User: An exposed tryptophan sits beside the catalytic cysteines of my target, a bacterial TlpA family protein disulfide reductase. I have a 63-residue minibinder aimed at that site.

Target: MGRVSGRAVEMKRICWLIVAALLGACTPAPQFTDGTGKNLSLSALTGKPLLVNYFAPWCAPCLREMPRLNALAAEGQIAVVAINYDPTTPAELGQLATRYEIKVPLLIANADASLPFPRPGALPTSYLLDSEGKLKQTLVGELDQQQIEMLRAAASSLSH

Starting binder: PTPEEIYQQGYEEKVQKLERMAASGDPGLQEEARRRARFLLNNLRGEPPFYEIFKDRIRALLQ

Backbone model:
């Protein structure tokens, strides 16, 4: 008469624990929080070229460039998101978006986020990612219309 | 309001927030206010009209 030994039962439990641990380890922590308090990952924002813009409501050049960023995003060839630089709540993001006519998603970067770009040392700073989420260009300072046109051209090239 | 008045109000609100943190009596908030004041001052150097308006209040926060 065969019986399951205590070691065989223990190995099945260990095997299940290893599988569960591996499955948990394959889900990276989300990098962003939106104005509803929902967590978002960078991978959920990829699929076409993405411009990530670091913004603050007190930053005059950040506010001056925002209408051009709204227009660029509305064209639909490049995704644009803004990250609020200062600590803020999700509810404050909604108020900021309304007050300053920010028509792109306005996000918080989570404190321990693993991102392909650093927290910038100057505002505004923008990061252009390809459709796979890889950093292609860093743009420090206010984006004028000529730089928006160059981004349009670069994004068109990256859409393949 | 004009775009310049909007921008100036944004800087005013930021400086007032930092001044409240500095006046809080909390050493942690005071140190954070100094750190943010340094960042704000550096960014304002590229905006001369606003730099001239706010520089002395921001520098007071660095003390």
């Amino acid at each position: 008469m065969g019986r399951v030994s205590g070691r065989a039962v223990e190995m099945k439990r260990i095997c299940w624990l290893i599988v569960a641990a591996l499955l948990g380890a394959c889900t990276p922590a989300p990098q962003f929080t939106d104005g509803t308090g929902k967590n978002l990952s960078l991978s959920a924002l990829t699929g076409k070229p993405l411009l990530v813009n670091y913004f603050a409501p007190w930053c005059a050049p950040c506010l001056r460039e925002m209408p051009r960023l709204n227009a660029l995003a509305a064209e639909g060839q490049i995704a644009v998101v803004a990250i609020n630089y200062d600590p803020t709540t999700p509810a404050e993001l909604g108020q900021l978006a309304t007050r300053y006519e920010i028509k792109v998603p306005l996000l918080i970067a989570n404190a321990d986020a693993s991102l392909p770009f650093p927290r910038p040392g100057a505002l505004p700073t923008s990061y252009l990612l390809d459709s796979e989420g890889k950093l292609k260009q860093t743009l420090v300072g206010e984006l004028d219309q000529q730089q928006i046109e160059m981004l349009r051209a670069a994004a068109s090239s990256l859409s393949h | 309001p004009t775009p310049e008045e909007i921008y100036q109000q944004g800087y005013e609100e930021k400086v007032q927030k930092l001044e409240r943190m500095a006046a809080s009596g909390d050493p942690g908030l005071q140190e954070e206010a100094r750190r943010r004041a340094r960042f704000l001052l550096n960014n304002l150097r590229g905006e001369p009209p606003f730099y001239e308006i706010f520089k002395d209040r921001i520098r007071a926060l660095l003390q």

Model: That tryptophan is the target's W58. Every structure and outcome here is computed, and none has experimental confirmation. Each round mutates the binder and compares the result with the running best.

User: Does I6→R with F39→H weaken the interaction?

Model: Yes, the predicted interaction is far weaker, with no reliable docking. In the starting design, I6 on helix 1 rests against the target's Y100, while F39 on helix 2 contacts the target's W58, Y85, G121, A122 and L123. Both mutations put polar groups into hydrophobic contacts, so either could be responsible.

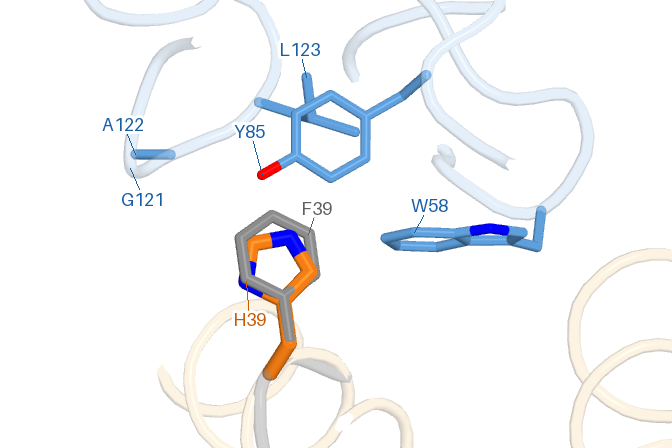
F39→H overlaid on the earlier pose near target W58, Y85 and L123, with the old side chain gray, the new one orange and target residues blue. Only one of the repeated predictions is pictured each time, with dashes for its possible hydrogen bonds; the text goes by what most predictions agree on, which may be fewer bonds.

User: Is it true that R36→L would leave binding unaffected?

Model: No, predicted binding rises. R36 on helix 2 touches the target's P87, whereas leucine makes no lasting target contact, so the contacts don't explain the gain. Leucine may simply suit the helix. L36 enters the running best.

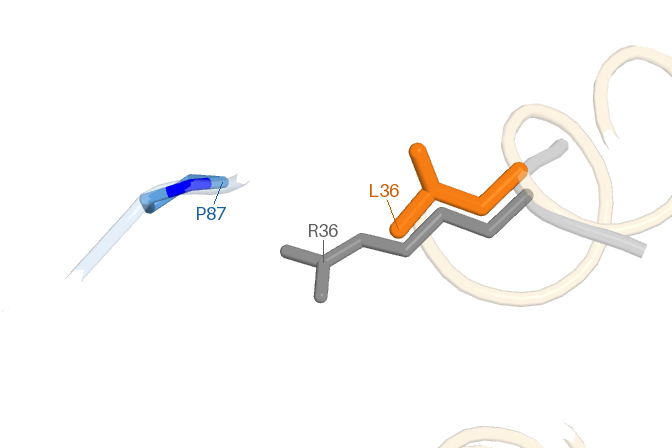
R36→L beside target P87.

User: Is G10→V with E47→P something I'd regret ordering?

Model: Probably; modelled binding gets much worse, and the binder finds no dependable position. G10 on helix 1 only grazes the target's W58. E47, in a binder loop, lies against the target's P61 and forms a salt bridge with its R64. Proline removes that charge and constrains the loop, while branched valine may crowd the interface. This round cannot separate those effects.

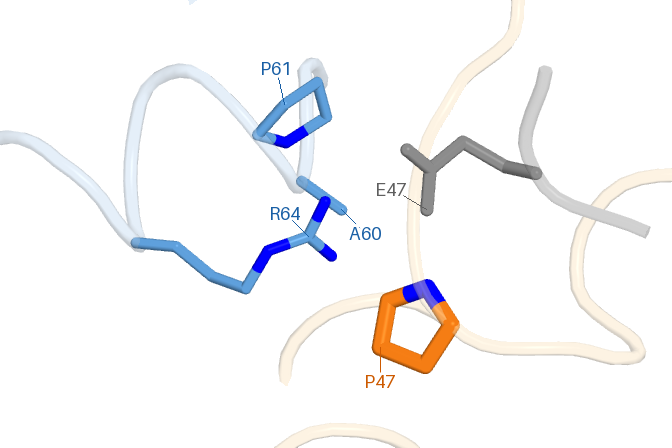
E47→P overlaid on the earlier pose, with target A60, P61 and R64.

User: Would K14→Y with N43→Q disrupt binding?

Model: No, it greatly enhances predicted binding. On helix 1, Y14 gives up lysine's salt bridge to the target's D86 but still lies against W58. On helix 2, Q43 keeps asparagine's hydrogen bond to the backbone of the target's L123, and packs against W58, A122 and L123. An aromatic neighbor for the tryptophan and a longer amide could both improve the fit, though neither can be credited alone. Both are carried forward.

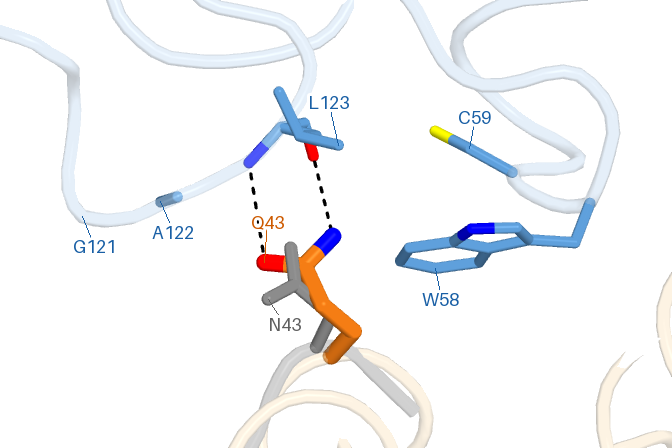
N43→Q with target W58, A122 and L123.

User: Does L40→F weaken the interaction?

Model: Yes, severely, according to the prediction. Position 40 on helix 2 touches the target's W58 with either side chain, but the binder's Y11 loses contact with the target's C59. The bulkier ring may nudge neighboring residues out of place. L40 stays.

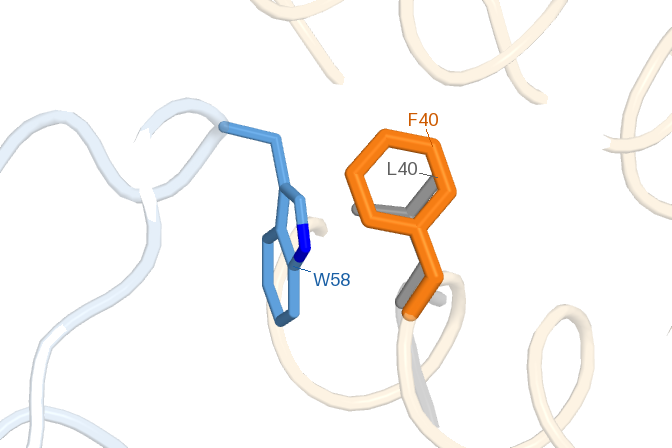
L40→F next to target W58.

User: Is it true that E13→D with F39→L would leave binding unaffected?

Model: No, computed binding drops steeply. E13 on helix 1 forms a salt bridge with the target's R99, which the shorter aspartate fails to keep. L39 retains the target's W58, Y85 and G121 but loses A122 and L123. The binder's Q43 also loses those residues, including its backbone hydrogen bond. Although the binder's Y14 gains a hydrogen bond to the target's D86, shortening these side chains seems to cost more.

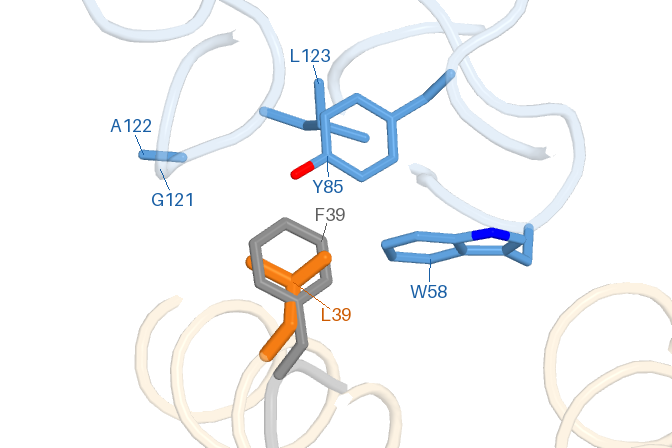
F39→L among target W58, Y85, G121, A122 and L123.

User: Would I regret ordering Y7→I with Q43→M?

Model: Probably; expected binding is far worse, and the docking is uncertain. Y7 on helix 1 spreads across the target's A60, L63 and R64, a surface isoleucine may be too small to cover. Methionine lacks the amide that lets Q43 hydrogen-bond to the target's L123. Either loss could matter.

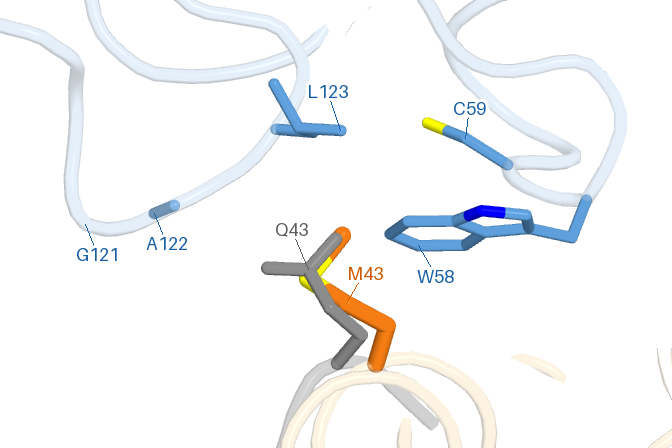
Q43→M near target W58, A122 and L123.

User: Would Y14→F with F39→M disrupt binding?

Model: Yes, binding is heavily disrupted in the model. F14 touches the target's W58 and D86, but M39 loses W58, as does the binder's Q43. Elsewhere, the binder's E32 gains a salt bridge to the target's R119, and the binder's R35 and L36 reach the target's Y85. This suggests a shift away from the tryptophan that the new contacts cannot repay.

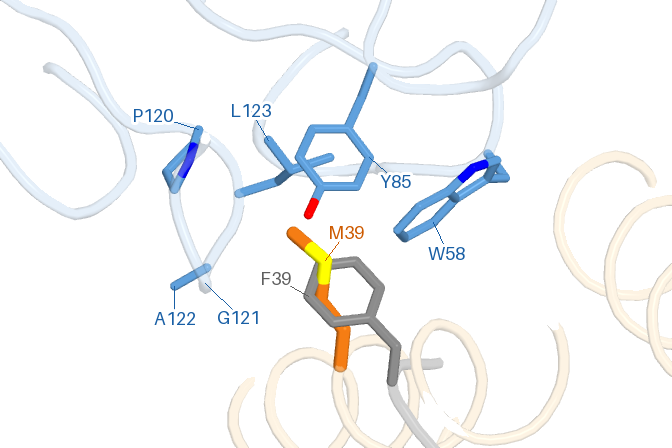
F39→M with target W58, Y85, G121, A122 and L123.

User: Does Y14→F with Q43→E weaken the interaction?

Model: Yes, the computed interaction weakens sharply. F14 again touches the target's W58 and D86. E43 keeps the W58 contact and the backbone hydrogen bond but stops packing against the target's A122 and L123. A charge may sit poorly beside those nonpolar residues. The missing tyrosine hydroxyl is also a suspect, since this round and the previous one both remove it.

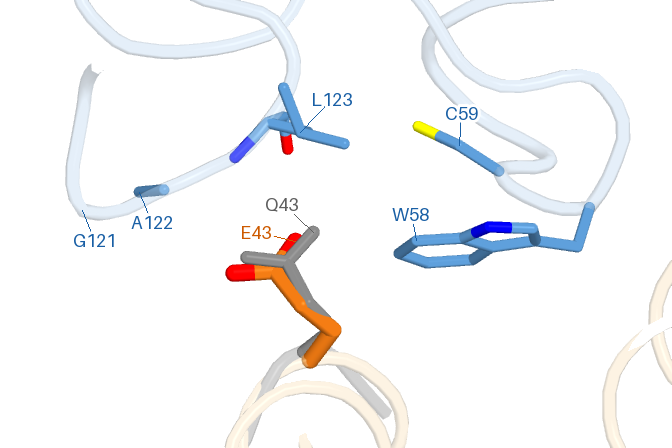
Q43→E beside target W58, A122 and L123.

User: Is it true that F39→G would leave binding unaffected?

Model: No, predicted binding falls a long way. Glycine keeps none of the ring's steady contacts with the target's W58, Y85 and G121 to L123, and the binder's Q43 loses the target's A122. This lone mutation shows that the model depends on F39, probably because it fills that hydrophobic patch. Glycine may also loosen the helix.

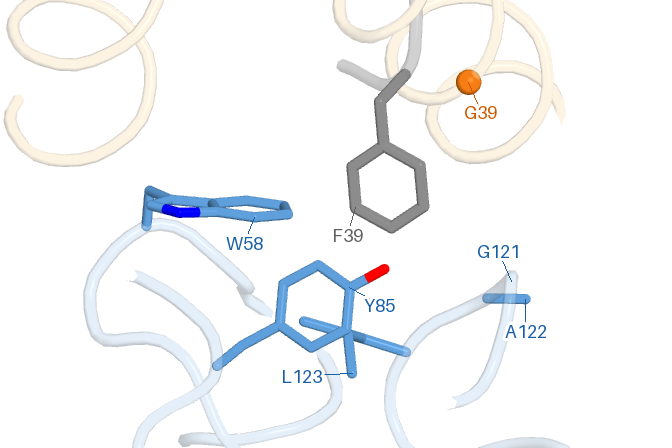
F39→G facing target W58, Y85, G121, A122 and L123.

User: Is Y7→F with L40→W an order I'd regret?

Model: Probably; modelled binding is much worse, with no trustworthy placement. F7 keeps the ring that covers the target's A60, L63 and R64 but drops the hydroxyl. W40 brings still more bulk beside the target's W58, where phenylalanine already fares badly. Crowding is plausible, leaving the hydroxyl's value unresolved.

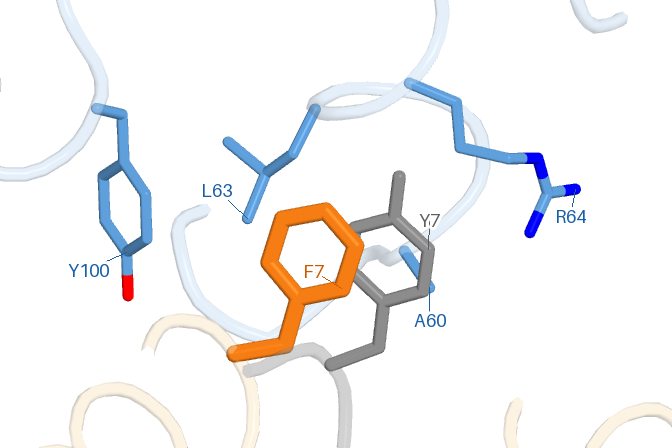
Y7→F with target A60, L63, R64 and Y100.

User: Would E47→Q disrupt binding?

Model: Yes, the predicted disruption is large. Glutamine has nearly the same shape and still touches the target's P61, but the salt bridge to R64 disappears. The binder's Y14 gains a hydrogen bond to the target's D86, while Q43 slips off the target's A122. With only one mutation involved, the lost negative charge is the likeliest cause.

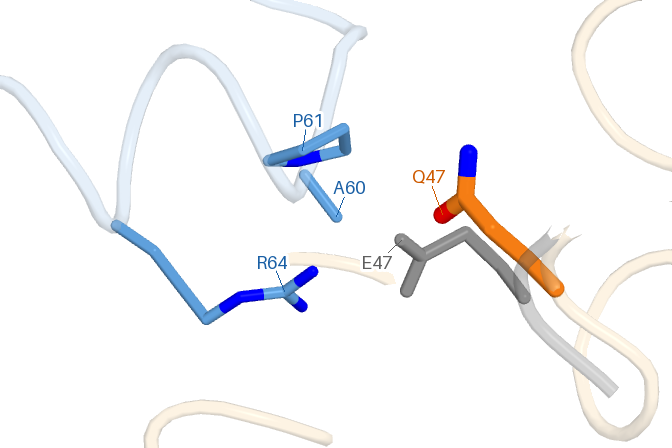
E47→Q near target A60, P61 and R64.

User: Does Y7→I with E47→D weaken the interaction?

Model: Yes, it is predicted to be far weaker, and no convincing complex emerges. Aspartate preserves the charge but may be too short to reach the target's R64. Isoleucine again removes the ring lying over the target's A60, L63 and R64. Both mutations affect contacts with the same arginine, and their shares are unknown.

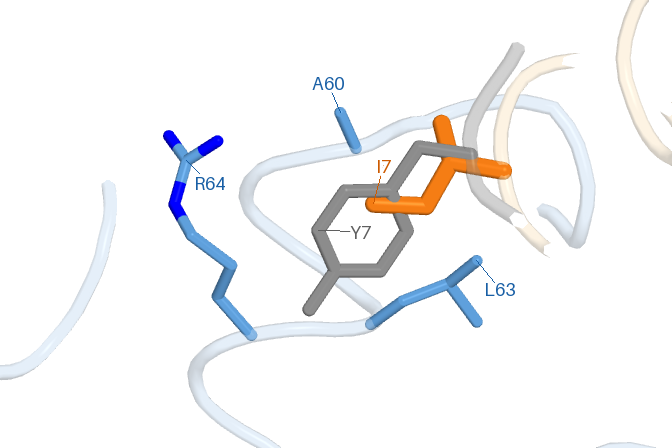
Y7→I against target A60, L63 and R64.

User: Is it true that G10→A with Y11→I would leave binding unaffected?

Model: No, computed binding rises. Where glycine only brushes the target's W58, A10 packs against the target's Y100. Next along helix 1, I11 keeps W58 but gives up tyrosine's contacts with the target's C59 and A60, including a hydrogen bond to the A60 backbone. Alanine may steady the helix and fill a small gap, or isoleucine may fit the tryptophan better. The pair joins the running best, even though the binder's Q43 loses the target's A122.

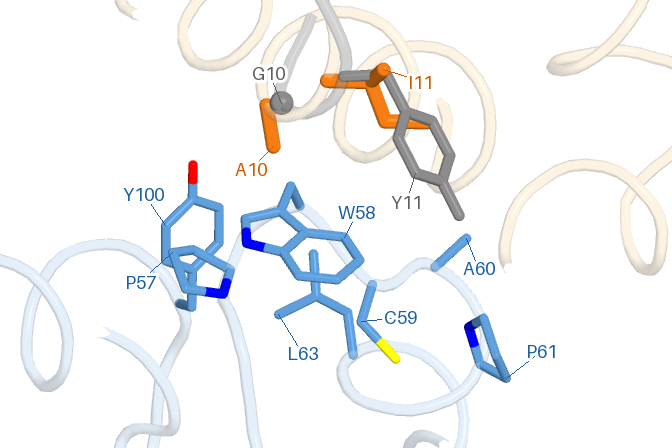
G10→A and Y11→I with target W58, C59, A60 and Y100.

User: Would I regret ordering E13→Y with E47→L?

Model: Probably; expected binding gets far worse, and the binder's position becomes doubtful. The glutamates pair with the target's R99 and R64, respectively, and neither replacement can form a salt bridge. That fits the earlier cost of neutralizing E47, without isolating the role of E13.

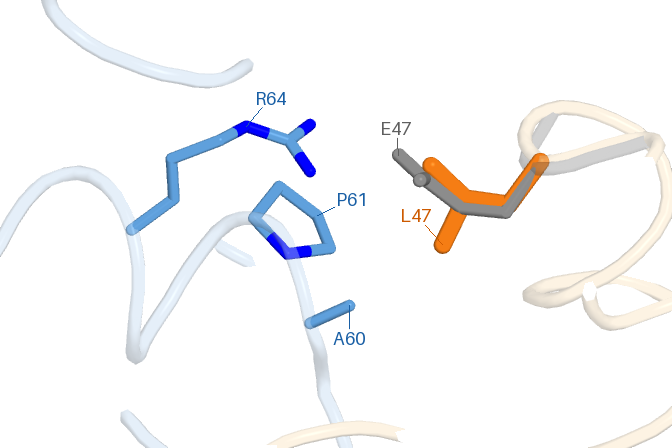
E47→L overlaid on the earlier pose, near target A60, P61 and R64.

User: Would F39→D with E47→N disrupt binding?

Model: Yes, predicted binding is badly disrupted, with no well-defined docking. Aspartate puts a charge where the ring meets the target's W58, Y85 and L123, while asparagine removes the charge facing the target's R64. Both positions have already proved sensitive on their own.

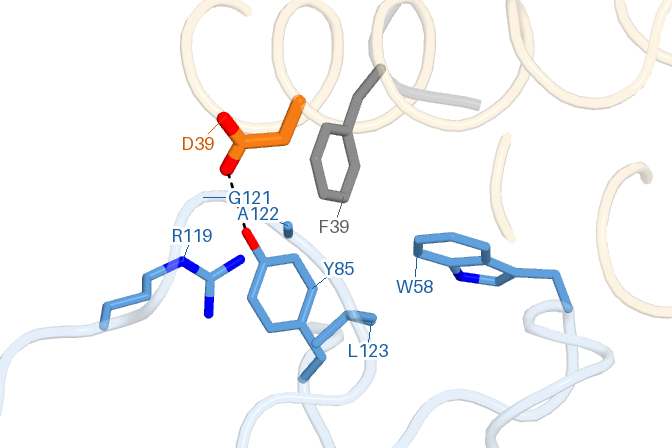
F39→D with target W58, Y85, R119 and L123.

User: Which design comes out best, and what does this target want?

Model: The best carries G10→A, Y11→I, K14→Y, R36→L and N43→Q. Its predicted binding is far better than the starting design's, and its interface is modelled with confidence.

Final binder: PTPEEIYQQAIEEYVQKLERMAASGDPGLQEEARRLARFLLNQLRGEPPFYEIFKDRIRALLQ

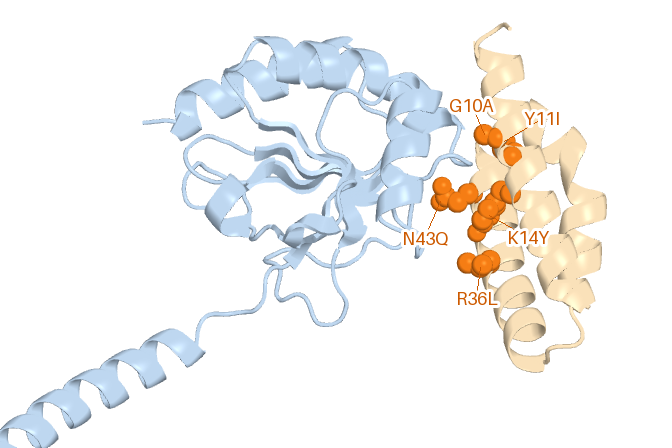
The whole final complex, with the target pale blue, the binder pale orange and side chains that differ from the start as orange spheres.

The predictions favor close, mostly hydrophobic packing around the target's W58, supplied by the binder's I11, Y14, F39, L40 and Q43. Position 39 prefers phenylalanine, whose ring also spans the target's Y85 and G121 to L123. Position 40 prefers leucine to a bulky aromatic, and position 43 suits a long, neutral amide that hydrogen-bonds to the target's L123 backbone.

Around that center, the favored binder sets I6 and a small A10 against the target's Y100, Y7 across the target's A60, L63 and R64, and F50 on the target's A60. Its E47 and E13 pair with the target's R64 and R99. The evidence is clearest for F39, L40, E47 and the replacement of R36 by leucine, since the other mutated positions change only in pairs.

The predictions argue against shrinking or adding polarity at 39, enlarging 40, and removing the negative charge at 47.